# Mutating a minibinder against a putative acylneuraminate cytidylyltransferase

The target is a putative acylneuraminate cytidylyltransferase from Alphaproteobacteria.

Target sequence: MTAAVIVQARMGSTRLPGKILMPLGGMTALAQCLRRCAAIPGIDRVVCAIPEGEDEAPVVAEAERCGALVVRGPSADVLKRYAIAARAAGADIVMRVTSDCPLVDPALCGRLLGKLRAEGLDYCSNNLPPSWPHGLDAEVFRAAALFEAEDKATEPFDREHVTPWLRRAPHLKRGNVARQGEDLSHQCRWTLDYPEDYAFLAALFARLPEAIVSMDEVLATLAAHPELAAINAMHHGVRATPAPAK

Starting binder: MSKEKVKEVRKTAADHMRPFPGGLPKEDDDVAEAIKEQFVKYLKNEFPDITEEEIEAFKEFFRKVHKKRKEAKNEEEFKKALEELLEEYLSKN

Computed backbone of the complex, before any changes:
């Protein structure tokens, strides 16, 4: 069985245009995300799902330079773009990561994949409900479930956000990997959306080594530099994707 | 470093700065310094033969952008100032 991580990426961003190409830790934010995805235990392929259109050429070039398989598809119909990417990769299992997560944690993602396989799940996430730092979100699911969602989901919200249908379909067996201990989802914001997020991440990466660091190493760095969290604190708890209507 | 390579360095720096209109803080010079260091680190990695002259040219450009960020009354004024500084930076040899 082939497991592919599919990273959605695009040039456009209302709050911070071109954000995924901005420098973090000696490479682009997109490169940080893709190299961490490549380090996920049990992943066979890293795919970057990019909208069609010439305005995406810089993102395509960067994803290719990072060694990702680039797959193009519709801009607004992200669910369809994921289905196209899953087919191009020959994936039996798909992990979804968004490119605004330059600190996505390979070990945590591996735990999601491990749980899906061990329990025979159709879908597994770490945010149903959230308990990890915002910016570590990942979802893993059977490609067959993705193709069913792509066939059956008709609501624009479901198409734009890929997984809302999968997160609620009554016949799917779902799981979640929750953090033991304190819920950090409203206290830690490691996602890249607002200008203040980039300011926070830039200051943080100035204090991180070049090697891929674990979530615990990032938390230790933040504990040693408590002033950093204030930089984007005004956005704590704000999620770019609203909760589904149900 | 050849004129062709200088153009490539400056285009790369500009391409990463152009989408970054609101990311510089008006008030926190330490954060602005950290952002500048991320850009400098990135350019050194992309262009291992980059000269100190080109690093200083980028730092001067960054300083001007940060100054305009502090002075601008609104985002429109800052975007206009940024485009002018980008053209100046890209046109120098």
């Amino acid at each position: 069985m082939t497991a592919a991580v599919i990273v959605q990426a695009r040039m456009g961003s209302t709050r911070l245009p071109g954000k995924i190409l901005m420098p973090l830790g000696g490479m682009t934010a997109l490169a940080q995300c893709l190299r961490r995805c490549a380090a996920i235990p049990g992943i066979d392929r890293v795919v970057c799902a990019i909208p069609e259109g010439e305005d995406e050429a810089p993102v395509v070039a960067e994803a290719e330079r990072c060694g990702a398989l680039v797959v193009r598809g519709p801009s607004a119909d992200v669910l369809k773009r994921y289905a196209i990417a899953a087919r191009a990769a020959g994936a039996d299992i798909v992990m979804r990561v968004t490119s605004d997560c330059p600190l996505v944690d390979p070990a945590l993602c591996g735990r999601l994949l491990g749980k899906l396989r061990a329990e025979g799940l159709d879908y597994c996430s770490n945010n149903l409900p959230p308990s990890w730092p915002h910016g570590l979100d990942a979802e893993v699911f059977r490609a067959a479930a993705l193709f069913e969602a792509e066939d059956k989901a008709t609501e624009p919200f479901d198409r734009e956000h890929v997984t809302p249908w999968l997160r609620r379909a009554p016949h799917l067996k779902r799981g979640n990997v929750a953090r033991q201990g304190e819920d950090l989802s409203h206290q830690c914001r490691w996602t890249l959306d607002y200008p203040e997020d980039y300011a926070f991440l830039a200051a943080l990466f100035a204090r991180l080594p070049e090697a891929i660091v674990s979530m615990d190493e990032v938390l230790a760095t933040l504990a040693a530099h408590p002033e950093l969290a204030a930089i984007n604190a005004m956005h704590h708890g704000v999620r770019a994707t609203p909760a589904p209507a149900k | 470093m050849s004129k062709e390579k200088v153009k490539e360095v400056r285009k790369t720096a500009a391409d990463h700065m152009r989408p970054f209109p609101g990311g510089l803080p008006k008030e926190d010079d330490d954060v602005a310094e950290a952002i500048k260091e991320q850009f400098v680190k990135y350019l050194k990695n992309e262009f291992p033969d980059i000269t100190e002259e080109e690093i200083e040219a980028f730092k001067e450009f960054f300083r001007k952008v940060h100054k305009k960020r502090k002075e601008a009354k609104n985002e429109e004024e800052f975007k206009k100032a940024l485009e002018e500084l980008l053209e100046e930076y890209l046109s120098k040899n």

All structures and binding effects described here are computed, and none has been measured.

1. What do P19->A and A34->N do to the starting binder? The variant is predicted to bind more weakly. Binder P19, in helix 1, rests against target P17, whereas the smaller alanine only grazes P17 and G18. In helix 2, N34 still meets target A203 but puts a polar amide beside a methyl group. Either change could be responsible.

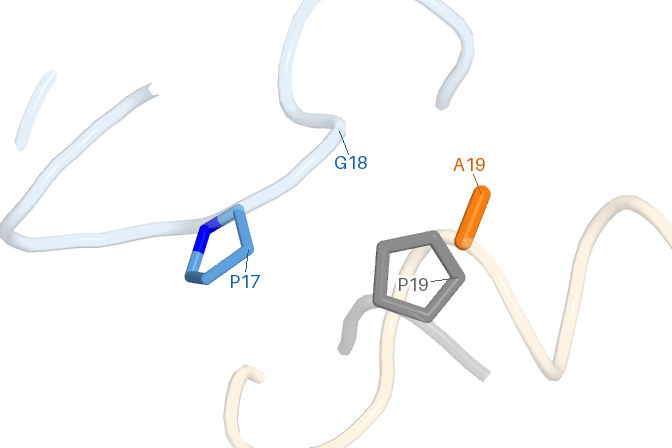
P19->A near target P17 and G18, with the old side chain gray, the new one orange and the target's residues blue. The close-ups each come from a single predicted structure, whose polar contacts are dashed; the description keeps to bonds found in a majority of the models.

2. How does P19->V fare with Y42->L? It scores far below the start. Valine brushes the target around P17 without settling against it. Binder Y42, in helix 2, lies across target P23, M27 and T28, and leucine loses T28, perhaps because it lacks the ring's reach.

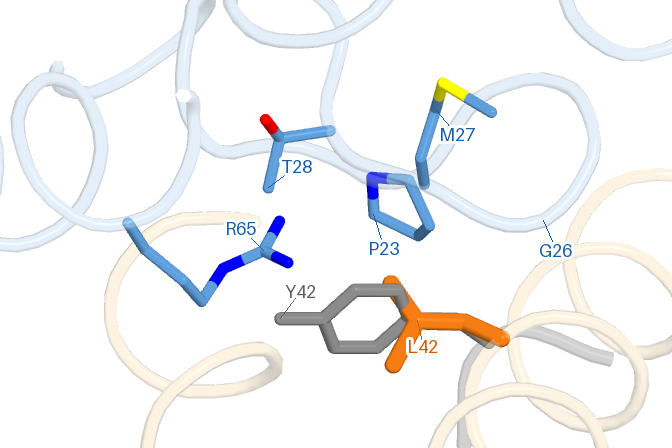
Y42->L with target P23, G26, M27, T28 and R65.

3. What if Y42->L is paired with F39->L? The modelled interaction gets much weaker. Binder F39 spans target P23 and Y198, but L39 reaches only P23, while L42 trades P23 and T28 for G26. Helix 1 makes new contacts, yet binder H16 loses its hydrogen bond to the backbone of target L21. Removing both rings seems to alter how the binder sits.

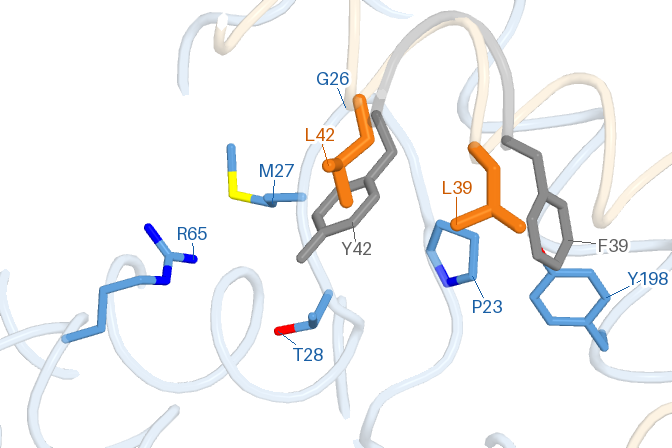
Y42->L and F39->L with target P23, G26, M27, T28, R65 and Y198.

4. How do F39->M and Y42->F compare with the start? They underperform badly in silico. Both side chains stay hydrophobic, but position 39 loses its ring and position 42 its hydroxyl. The binder cannot be placed reliably, so there are no new contacts to explain the result.

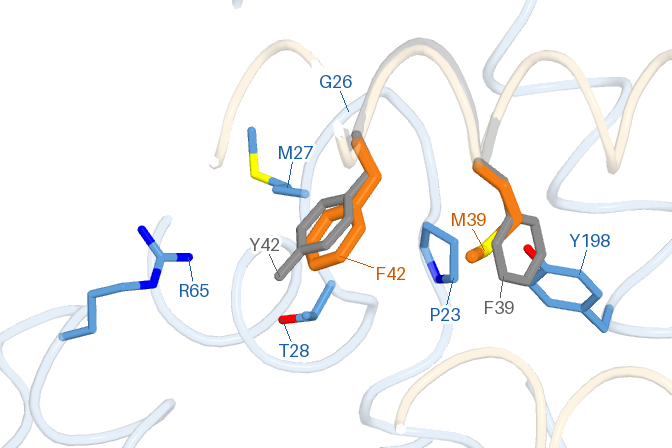
Y42->F and F39->M with target P23, G26, M27, T28, R65 and Y198.

5. What comes of P19->L and G22->K in helix 1? This variant is predicted to bind more tightly and becomes the best design so far. L19 lies against target G18 in place of P17. Binder G22 only skims target P195, while lysine also brushes the loop from T14 to P17. A longer hydrophobic side chain may fit better at 19, and replacing proline and glycine may steady the helix, but the two mutations are not tested apart.

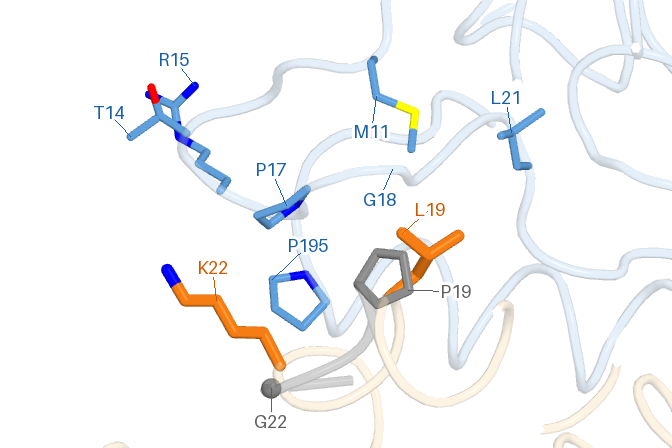
P19->L and G22->K with target M11, T14, R15, P17, G18, L21 and P195.

6. What do R18->K and V31->A add to that design? They are expected to help, and both are carried into the best design so far. Neither residue at 18 holds a steady target contact. Binder V31, in helix 2, sits against target A199 and I231, while alanine only grazes A199, and binder H16 no longer rests on target P23. These thinner contacts do not explain the gain.

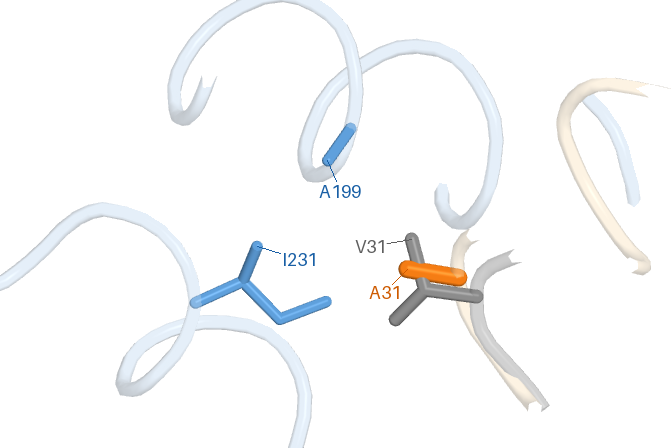
V31->A with target A199 and I231.

7. How does helix 2 respond to Q38->N and F39->P? The variant scores far below the best design so far. Binder Q38 lies against target P23 and A202 and hydrogen-bonds to the backbone of G25, with F39 also on P23. No dependable binding position emerges for the variant. Proline may disrupt the helix, though shortening Q38 could be costly by itself.

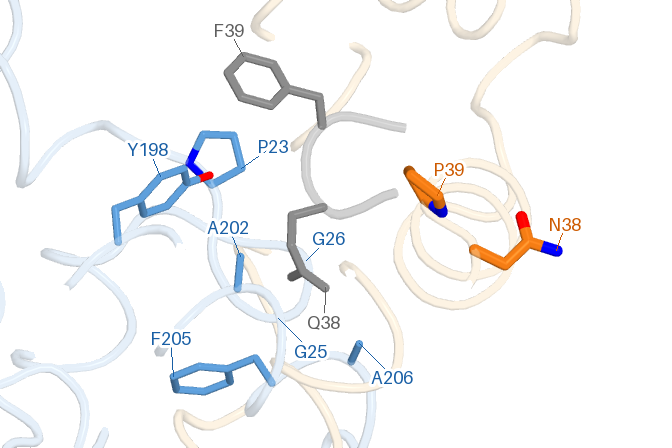
Q38->N and F39->P, laid onto the earlier design's pose, with target P23, G25, G26, Y198, A202, F205 and A206.

8. What happens with F20->Y and Q38->N? Predicted binding is much weaker. Binder F20, in helix 1, touches target M22 and Y198, but tyrosine keeps only M22. N38 retains the G25 hydrogen bond and adds one to the backbone of target A202, yet leaves P23 for L24. Binder Y42 also slips from target T28 toward G26.

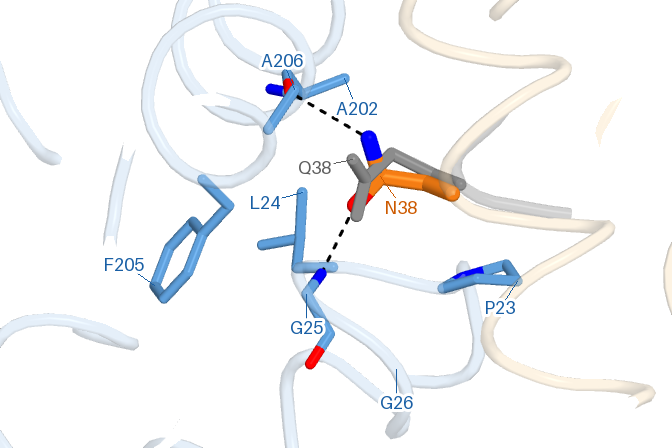
Q38->N with target P23, L24, G25, G26, A202, F205 and A206.

9. What is the effect of Y42->S with E46->Y? The pair is expected to hurt greatly. Serine is too small to cover target P23, M27 and T28, and uncharged tyrosine cannot reproduce the salt bridge from binder E46 to target R65. Either loss might matter, but the modelled placement is too uncertain to tell.

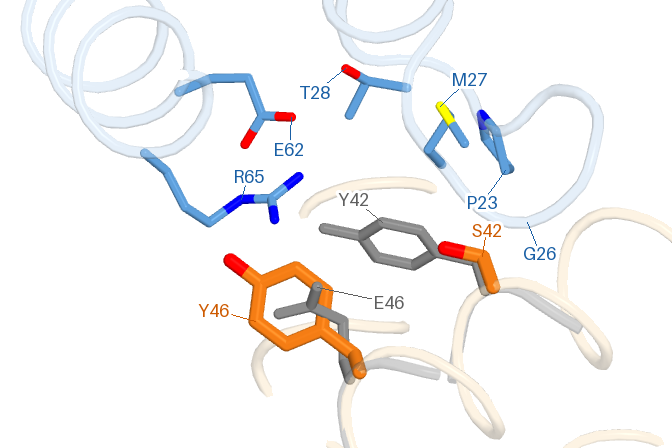
Y42->S and E46->Y with target P23, G26, M27, T28, E62 and R65.

10. Where does Q38->N with K80->E stand? It falls far below the best design so far in silico. Position 80, in binder helix 4, has no steady target contact with either charge, which points toward position 38. N38 again exchanges target P23 for L24 and bonds to the G25 and A202 backbones, while binder Y42 loses T28.

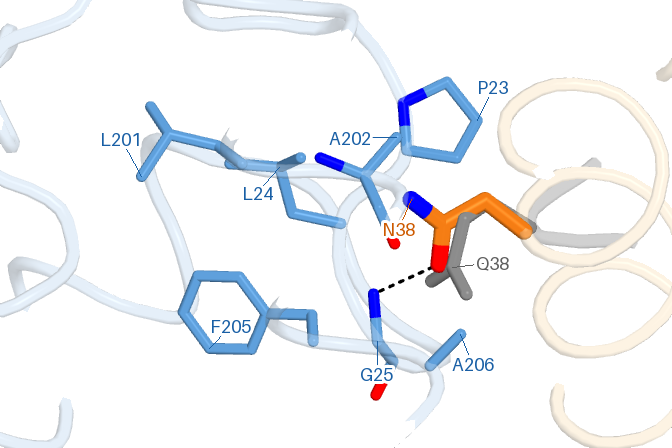
Q38->N with target P23, L24, G25, L201, A202, F205 and A206.

11. How does F20->Y do alongside K73->E? The modelled interaction gets weaker. Y20 keeps phenylalanine's contacts with target M22 and Y198, and position 73, in a binder loop, makes no lasting contact before or after. The contacts leave the drop unexplained, although a hydroxyl may suit this greasy spot poorly.

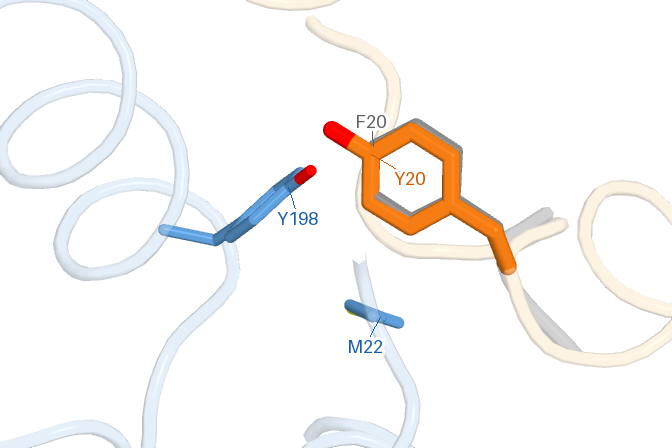
F20->Y with target M22 and Y198.

12. What does Q38->N give with K79->E? The variant is predicted to bind far more weakly. Neither residue at 79, in helix 4, engages the target steadily. N38 bonds to the backbones of target G25 and A202 but loses P23, and binder Y42 comes away from T28. The extra hydrogen bond apparently cannot make up for the lost packing.

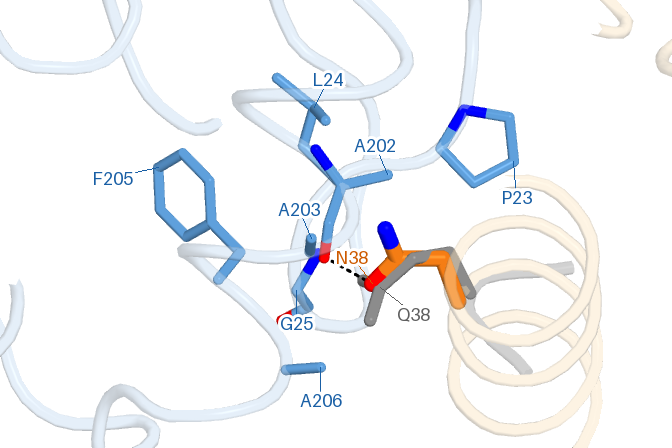
Q38->N with target P23, L24, G25, A202, A203, F205 and A206.

13. And Q38->N with L85->A? This too scores far below the best design so far. Position 85, in helix 4, has no stable target contact, though trimming it could affect the fold. Binder N45 gains a hydrogen bond to target E210, but N38 is off P23 and Y42 is off T28. The same pattern with different partner mutations suggests that the shorter amide shifts helix 2 unfavorably.

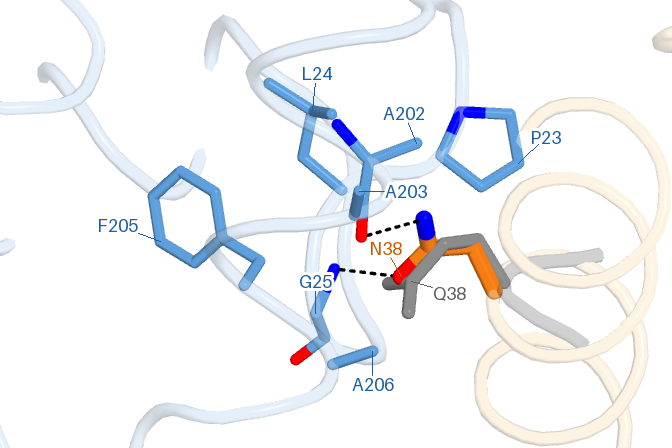
Q38->N with target P23, L24, G25, A202, A203, F205 and A206.

14. What follows from A34->G and F39->W? They are expected to hurt. Glycine gives up alanine's contact with target A203, only skims A202, and may loosen the helix. W39 stays on target P23 and hydrogen-bonds to Y198. Binder L19 gains target M11, but F20 loses Y198, possibly displaced by the larger ring.

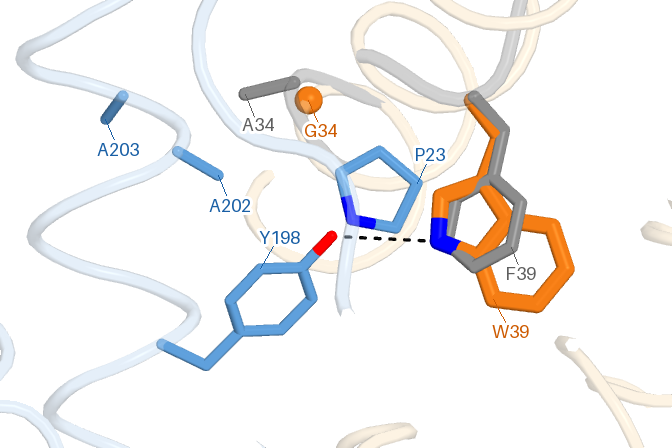
F39->W and A34->G with target P23, Y198, A202 and A203.

15. How does Q38->N combine with F39->M? The variant underperforms by a wide margin in silico. M39 keeps target P23, while N38 moves from P23 to L24. Despite new hydrogen bonds to target A202 and E210, packing thins: binder F20 loses Y198, I35 loses A199 and Y42 loses T28. Methionine's share is unclear, since Q38->N accompanies large drops without it.

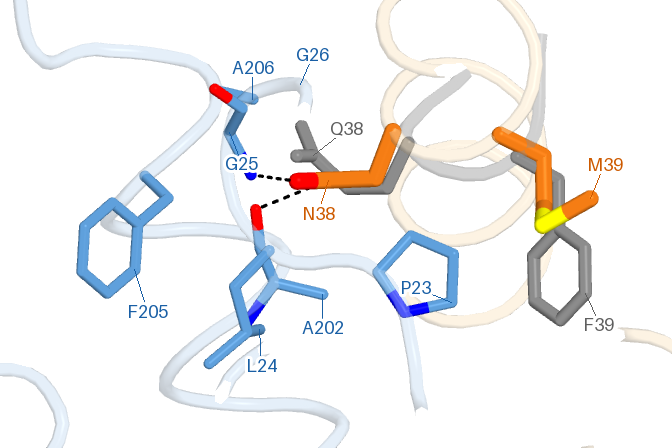
Q38->N and F39->M with target P23, L24, G25, G26, A202, F205 and A206.

16. What do the larger side chains of A31->W and A34->L bring? Predicted binding gets weaker. Where A31 only grazes target A199, tryptophan reaches E196, A199 and I231, and L34 keeps the contact with A203. However, binder I35 loses A199, so the added bulk may prop the two helices apart.

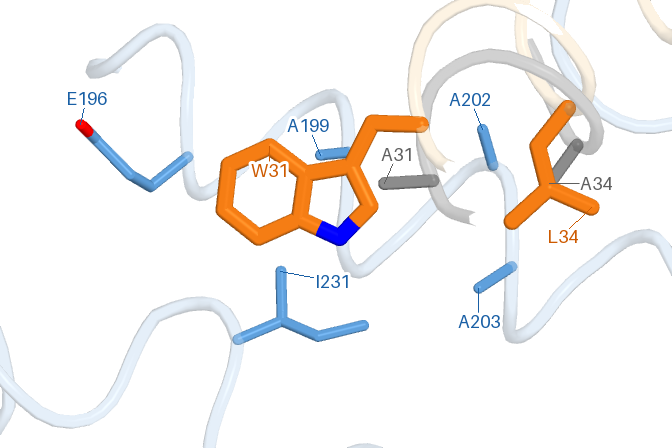
A31->W and A34->L with target E196, A199, A202, A203 and I231.

17. What changes with L19->I and F20->M? The variant scores about level with the best design so far, which is kept. I19 touches target G18 and L21 as leucine does, and M20 takes over the contacts with M22 and Y198. Binder A34 also picks up target A202. These sites appear to accept other hydrophobic side chains of similar size.

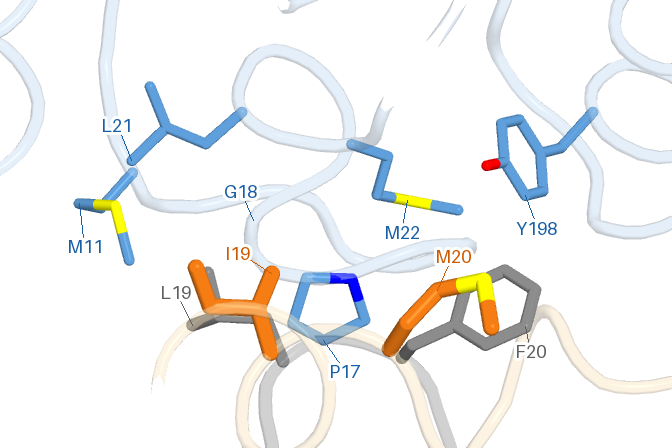
L19->I and F20->M with target M11, P17, G18, L21, M22 and Y198.

The best design overall is variant 6, carrying R18->K, P19->L, G22->K and V31->A. It scores far above the start, and its interface is predicted with confidence.

Final binder: MSKEKVKEVRKTAADHMKLFPKGLPKEDDDAAEAIKEQFVKYLKNEFPDITEEEIEAFKEFFRKVHKKRKEAKNEEEFKKALEELLEEYLSKN

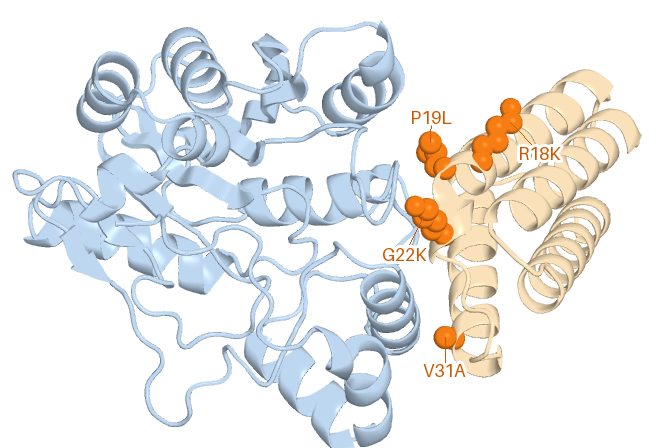
The final complex, with the target pale blue, the binder pale orange and side chains that differ from the start as orange spheres.

The predictions favor a binder that covers the target loop from G18 to T28 and the helix face from Y198 to A203. In binder helix 1, they favor leucine or isoleucine at 19 against target G18 and L21, and phenylalanine or methionine at 20 against M22 and Y198, with H16 bonding to the L21 backbone. The best design also has lysines at 18 and 22, whose separate contributions are unknown.

In helix 2, the strongest support is for glutamine at 38, which reaches both target P23 and the G25 backbone, and tyrosine at 42, which spans P23, M27 and T28. The preferred design has phenylalanine at 39 on P23, and alanines at 31 and 34 flanking the target helix that I35 rests against. It also retains binder K41 against target G25 and G26, the N45 hydrogen bond to the G26 backbone, and the E46 salt bridge to R65.

The predictions argue against shortening Q38 or replacing Y42, and more tentatively against tyrosine at 20, bulk at 31, or substitutions at 34 and 39, since every mutation was tried with a partner. Extra hydrogen bonds do not rescue the modelled interaction in variants that lose the existing packing.